The target is a DUF1795 domain-containing protein from Nocardioides.

Target sequence: MPAGWEVHDRPAEGALLVVREPAGADPPAFRANLVVTAVPVGGLSFRDWQAGSDEILARALEDYLLVDLERLSVGGRPGGRRLAHHAGPRGEALTLEQWVTLVDGVGHTLTATVATGRYDELADLLATAAASWRPDPLGGTGAR

Starting minibinder: DDFFAFLFDLDFDDDFVSWLKTILIIILISVGSVNGDPDNKEERKKDFEKYKDRFDDIFKELGGSGNVDDLFDWFLDVFFN

The structures and effects on binding described here were computed, not measured, and are at best reasonable guesses.

## Candidate 1: Ser18Asp/Asp47Ala

Binder Ser18, in helix 2, grazed target Glu13 and Val39, while Asp47, in helix 3, formed a salt bridge with target Arg90. The pair was predicted to be harmful, leaving the starting design as the reference. Asp18 only brushed Val39, and Ala47 rested on target Pro89. The lost salt bridge was a plausible cause, though neither edit was tried alone.

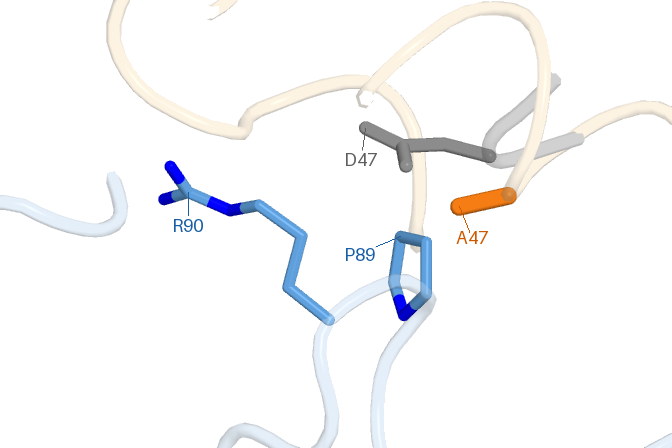
Asp47Ala near target Pro89 and Arg90, with the old side chain gray, the new one orange and target residues blue. These views use one predicted model apiece and draw its polar contacts as dashes; the discussion ignores those that don't recur across predictions.

## Candidate 2: Phe3Glu

In the binder's first helix, Phe3 lay against target Glu55. The edit was predicted to be helpful, and this candidate became the reference. Glu3 sat close to Glu55, a pairing of like charges, so the contacts did not explain the gain.

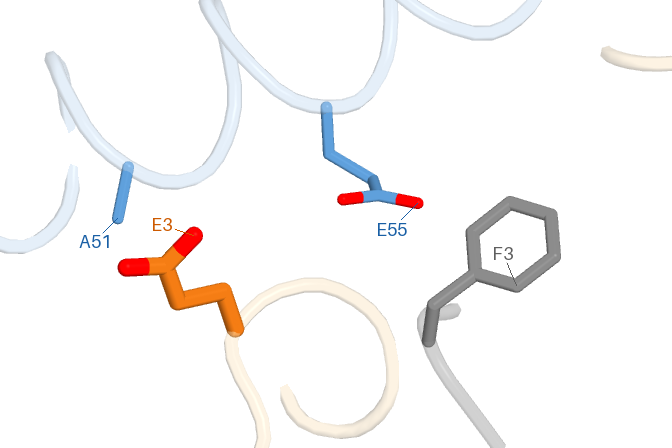
Phe3Glu beside target Ala51 and Glu55, with the old binder laid onto the new pose.

## Candidate 3: Phe6Lys

One turn along, binder Phe6 covered Asp48, Ala51 and Gly52 on a target helix. Lysine here was predicted to be harmful and was dropped. It found no lasting contact, even with Asp48 available. Alanine and glycine leave a flat patch on a helix, which probably suited a broad ring better than a flexible, charged chain.

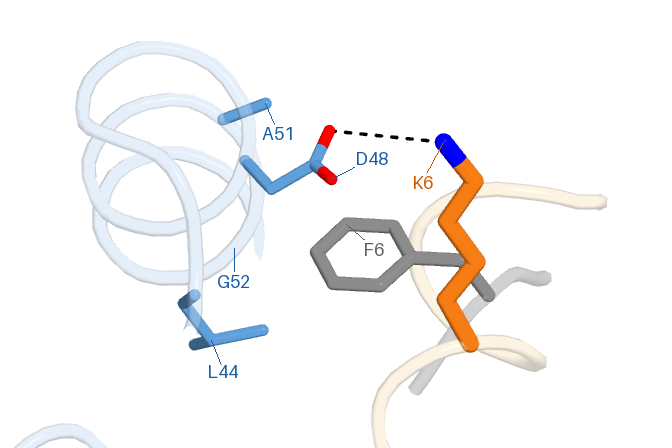
Phe6Lys with target Leu44, Asp48, Ala51 and Gly52.

## Candidate 4: Ile29Arg

Ile29, in binder helix 2, sat on the target's strand residues Val18 and Val35. The prediction for arginine was very harmful, and the reference stood. Arg29 kept only the Val18 contact, and binder Arg54 lost its salt bridge to target Glu62. The two valines likely offered a poor home for a long, charged side chain.

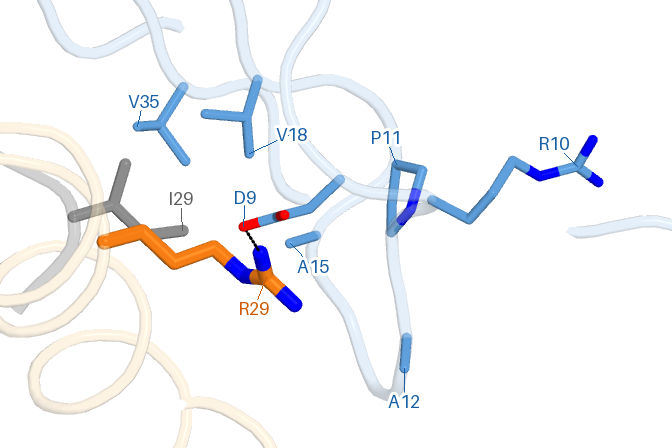
Ile29Arg among target Arg10, Ala12, Val18 and Val35.

## Candidate 5: Asp15His/Ile29Val

Binder Asp15, in helix 2, skimmed target Pro40, and Ile29 bridged target Val18 and Val35. Together the edits were predicted to be harmful, so neither was kept. His15 settled against Pro40, and Val29 touched both valines plus target Asn33. However, binder Ile23, Ile26 and Ile27 each lost a contact, suggesting that the helix was less well seated.

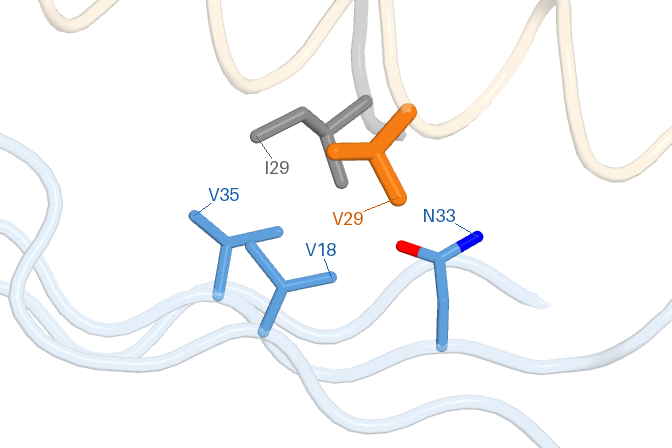
Ile29Val with target Val18, Asn33 and Val35.

## Candidate 6: Asn35Lys

At the far end of helix 2, binder Asn35 lay on target Pro27 and Ala29, hydrogen-bonding to the backbone of Pro28 and Ala29. This edit too was predicted to be harmful and was discarded. Lys35 kept the Ala29 bond and gained a backbone bond to target Arg90, but lost the one to Pro28. Binder Trp19 and Ser30 also lost hydrogen bonds, which may have outweighed the new contacts.

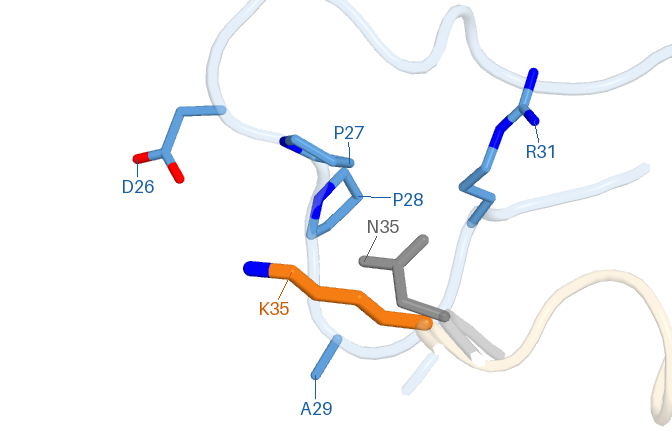
Asn35Lys beside target Pro27, Pro28, Ala29 and Arg31.

## Candidate 7: Ile29Val

Binder Ile29, on target Val18 and Val35, was now shortened on its own. The change was predicted to be harmless but offered no gain, so the reference kept isoleucine. Val29 reached both valines, and a smaller branched hydrophobe apparently sufficed. That pointed to Asp15His, alone or in combination, as the trouble in candidate 5.

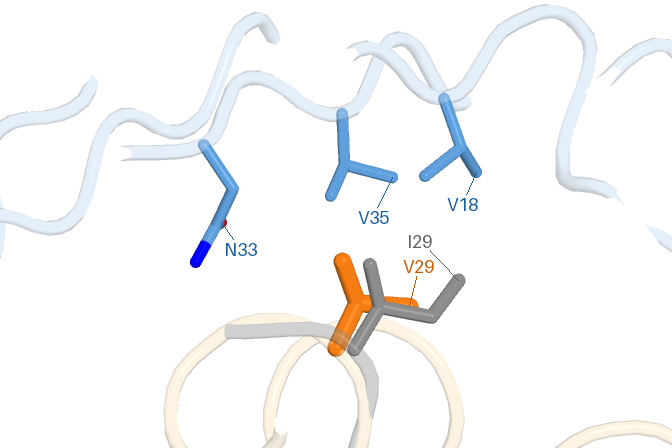
Ile29Val against target Val18, Asn33 and Val35.

## Candidate 8: Val34Gly

Binder Val34, near the end of helix 2, touched target Phe30 and Glu92. Removing its side chain was predicted to be helpful, and Gly34 entered the reference. The glycine made a backbone-to-backbone hydrogen bond with target Arg31, while binder Ser33 gained a backbone bond to target Arg20. Glycine's small size and flexibility probably let the main chain fit this target loop, offsetting losses such as the bond from binder Ser30 to target Thr113.

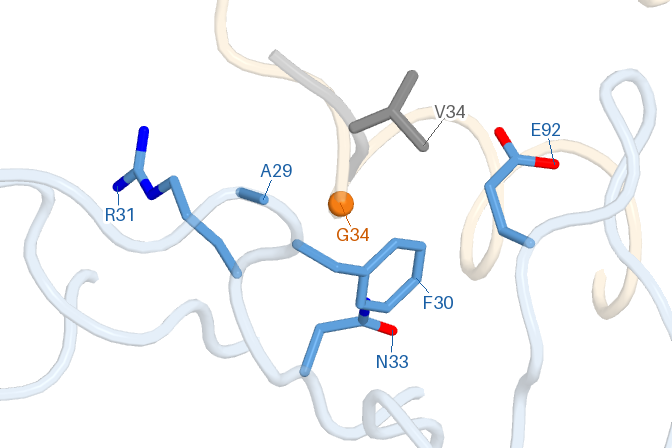
Val34Gly with target Phe30, Arg31, Asn33 and Glu92.

## Candidate 9: Ile27Lys

Midway along helix 2, binder Ile27 nestled against target Leu57 and Leu61. Lysine was predicted to be very harmful and was rejected. Lys27 left both leucines to hydrogen-bond with the backbone of target Ala60, and the binder shifted on the target. One polar bond seemed a poor exchange for covering this greasy patch.

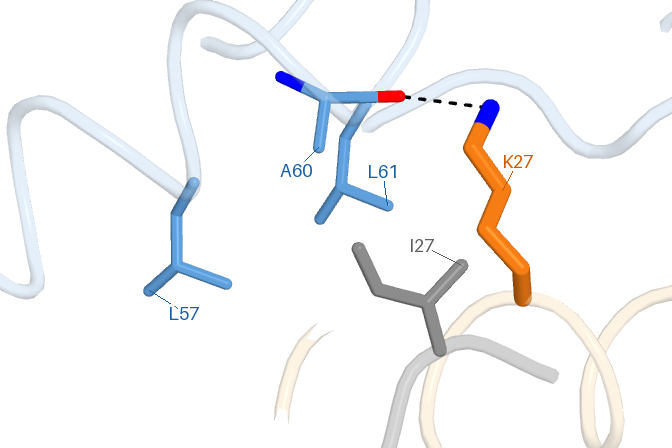
Ile27Lys near target Leu57, Ala60 and Leu61.

## Candidate 10: Asp15Thr/Asp47Tyr

Binder Asp15 lightly touched target Pro40 and Gly42, while Asp47 lay on target Pro89 and paired with Arg90. The combination was predicted to be strongly harmful, and the reference was unchanged. Thr15 met target Val41 and Leu44, and Tyr47 kept both neighbours but not the salt bridge. The binder also moved, with its Phe6 losing target Asp48 and Gly52. Either edit could have been responsible.

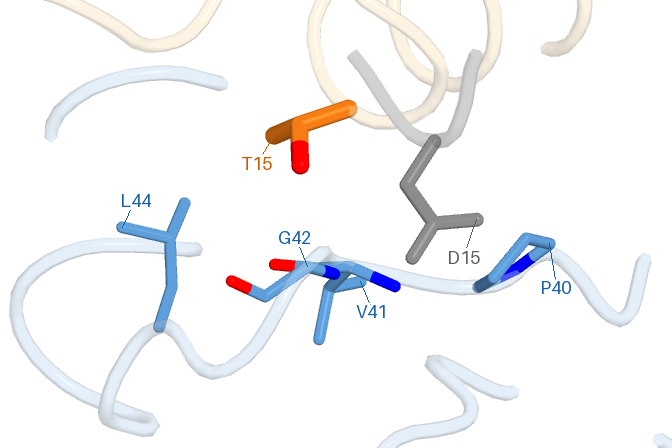
Asp15Thr with target Pro40, Val41, Gly42 and Leu44.

## Candidate 11: Ser33Asn/Gly34Val

Binder Ser33 touched target Asn33 and made a backbone bond to target Arg20, while Gly34 bonded to target Arg31. Predicted to be harmful, the pair was set aside. The binder's new Asn33 hydrogen-bonded to Arg20 and took over the Arg31 bond, leaving Val34 on target Phe30. The result fitted a preference for glycine at 34, though the asparagine's share was unknown.

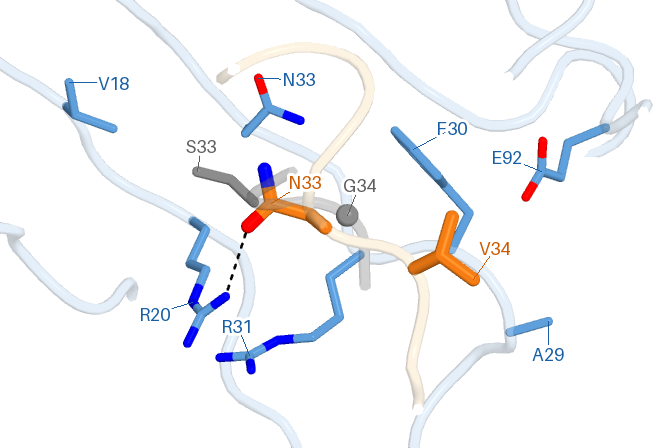
Ser33Asn/Gly34Val among target Arg20, Phe30, Arg31 and Asn33.

## Candidate 12: Ile23Trp

Binder Ile23, in helix 2, fitted against Ser53, Ile56 and Leu57 of the target helix. Tryptophan was predicted to be very harmful and went no further. It kept all three contacts, reached target Gln98 and hydrogen-bonded to Ser53. Yet binder Trp19 lost its own bond to Ser53, and binder Ile27 lost Leu57, so the large ring probably crowded its neighbours.

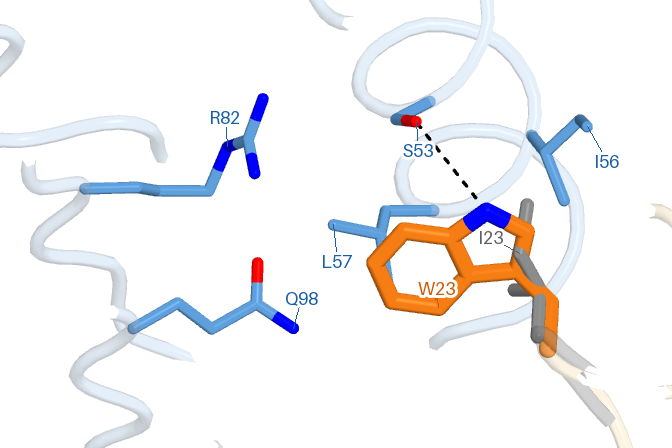
Ile23Trp with target Ser53, Ile56, Leu57 and Gln98.

## Candidate 13: Tyr51Ala

Tyr51, in binder helix 3, made only glancing contacts with target Ala60, Leu61, Ala87, Gly88 and Pro89. Truncation was predicted to be severely harmful, so the tyrosine stayed. Ala51 held no steady contact, and binder Ile23, Ile26 and Ile27 each lost a partner. The ring may have braced helix 2 in position, a role its light target contacts would not reveal.

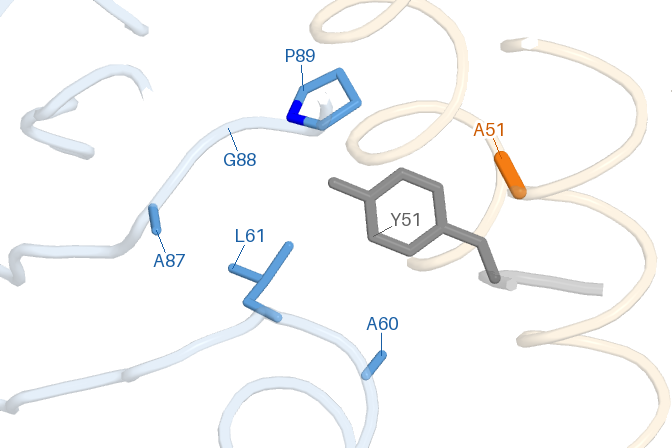
Tyr51Ala near target Ala60, Leu61, Ala87, Gly88 and Pro89.

## Candidate 14: Gly34Tyr

Binder Gly34 touched the target through its backbone bond to Arg31. Adding a ring was predicted to be harmful, and glycine was retained. Tyr34 reached target Pro89, Arg90 and Glu92, hydrogen-bonding to the last. As with valine, though, the Arg31 bond belonged to binder residue 33, and Ser33 lost its bond to target Arg20. The backbone arrangement appeared to matter more than extra side-chain contact.

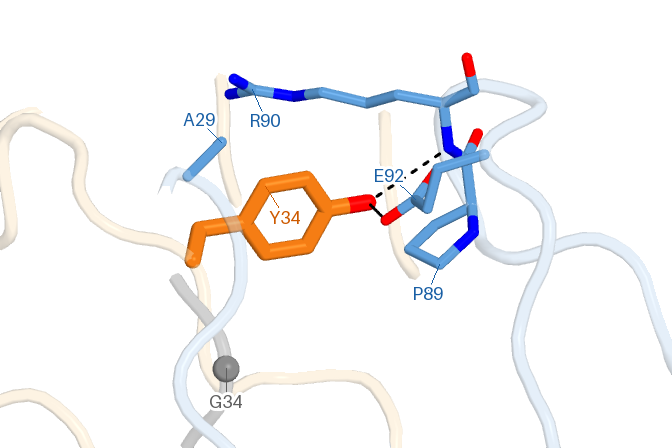
Gly34Tyr with target Pro89, Arg90 and Glu92, the old binder laid onto the new pose.

## Candidate 15: Ile27Gln

This edit again replaced binder Ile27, which covered target Leu57 and Leu61. Glutamine was predicted to be very harmful and was not adopted. Gln27 merely grazed Leu61, and binder Phe6 and Leu10 lost contacts as well. Since a neutral polar residue also fared badly, the likely problem with both replacements was lost hydrophobic packing.

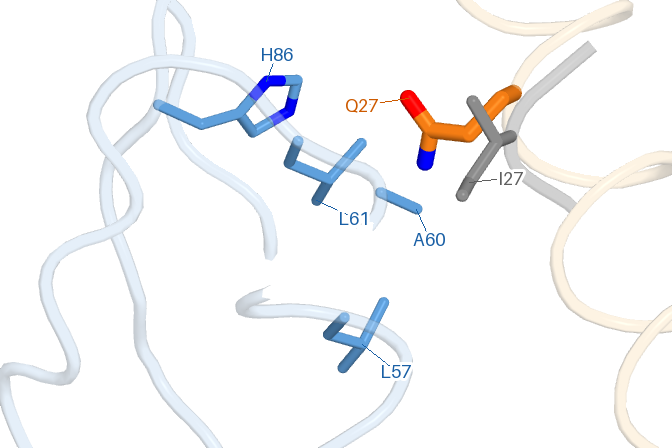
Ile27Gln beside target Leu57, Ala60, Leu61 and His86.

## Candidate 16: Phe4Ile

Binder Phe4, in helix 1, leaned on target Glu55 and Arg59. The swap was predicted to be harmless, and with nothing gained the reference stood. Ile4 kept Glu55 but not Arg59, suggesting that the ring's contact with the arginine contributed little.

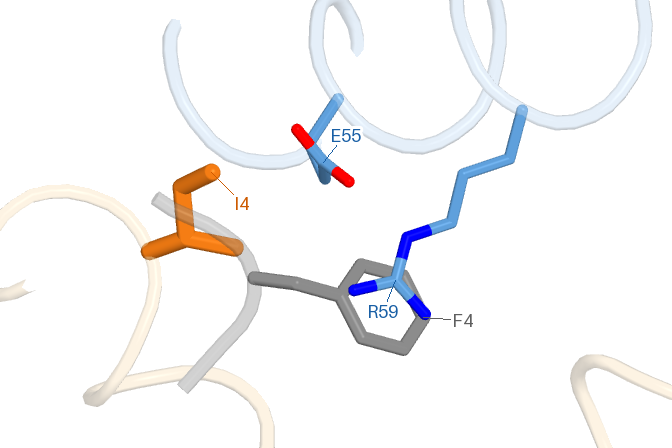
Phe4Ile with target Glu55 and Arg59.

## Candidate 17: Ser33Lys/Arg44Leu

Binder Ser33 touched target Asn33 and bonded through its backbone to target Arg20. Binder Arg44, in helix 3, formed a salt bridge with target Glu92 but also pressed against the like-charged Arg90. The pair was predicted to be helpful, and both edits joined the reference.

Lys33 kept the backbone bond and stretched across target His8, Val18, Arg20 and Asn33, despite sharing Arg20's charge. Leu44 gave up the salt bridge and only brushed Arg90. Broader packing by the lysine, relief of repulsion at Arg90, or both could have accounted for the gain.

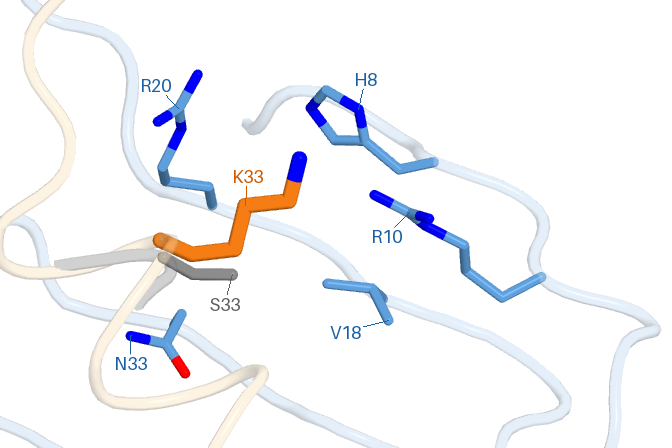
Ser33Lys among target His8, Val18, Arg20 and Asn33.

## Candidate 18: Ile23Val/Glu61Lys

Binder Ile23 contacted target Ser53, Ile56 and Leu57, and Glu61, in helix 3, formed a salt bridge with target Arg59. These edits were predicted to be very harmful and were both dropped. Val23 reached only Ile56, while Lys61 scarcely met Arg59. Thinner packing and the reversed charge were both credible causes, and could not be separated.

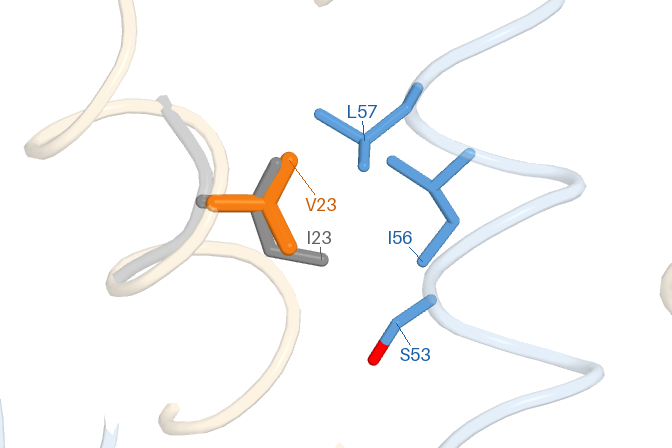
Ile23Val with target Ser53, Ile56 and Leu57.

## Candidate 19: Val78Ala

Val78, in binder helix 4, had only a slight contact with target Arg10. Alanine was predicted to be harmless, though no improvement, and was not carried forward. Ala78 touched target Ala12 instead, consistent with a peripheral position that asked little of its side chain.

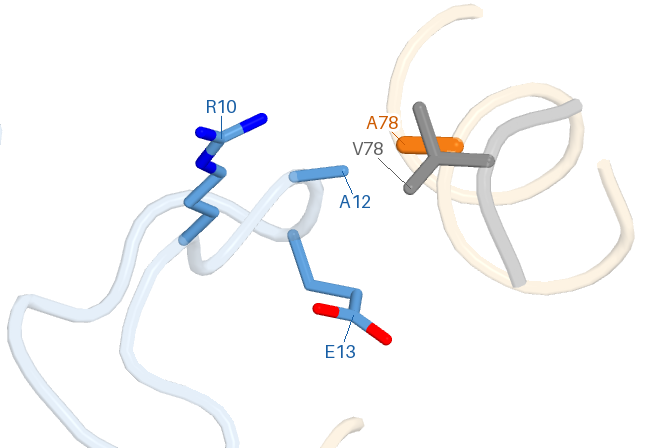
Val78Ala near target Arg10, Ala12 and Glu13.

## What the predictions favored

The best design was candidate 17, carrying Phe3Glu/Ser33Lys/Val34Gly/Arg44Leu. It was predicted to bind far better than the starting design, with a confidently modelled interface.

Final sequence: DDEFAFLFDLDFDDDFVSWLKTILIIILISVGKGNGDPDNKEELKKDFEKYKDRFDDIFKELGGSGNVDDLFDWFLDVFFN

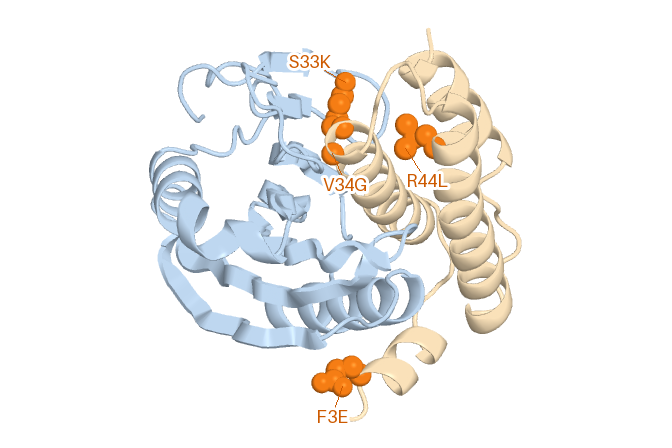
The final complex, with the target pale blue, the binder pale orange and side chains that differ from the start as orange spheres.

The predictions favored a hydrophobic face on binder helix 2 with closely matched side chains. That meant isoleucine at 23 against target Ser53, Ile56 and Leu57, isoleucine at 27 by target Leu61, and isoleucine or valine at 29 on target Val18 and Val35. Binder Trp19 and Ile26 extended this face but were never varied. At the helix's end, glycine was preferred at 34, bonding to the backbone of target Arg31, and asparagine over lysine at 35. Binder Lys33 and Leu44 were supported only as a pair.

On the flanks, the predictions favored the rings of binder Phe6, over target Ala51 and Gly52, and Tyr51, by target Pro89. Acids at binder 47 and 61, facing target Arg90 and Arg59, looked worth keeping, although they were only changed alongside other residues. Glutamate beat phenylalanine at binder position 3 for no evident reason, and positions 4 and 78 tolerated smaller hydrophobes.

The things to avoid, on these predictions, were lysine at binder position 6, polar or charged residues at 27, arginine at 29, bulk at 23 or 34, and loss of the ring at 51. New contacts were no guarantee of a predicted gain when they came at the expense of existing ones.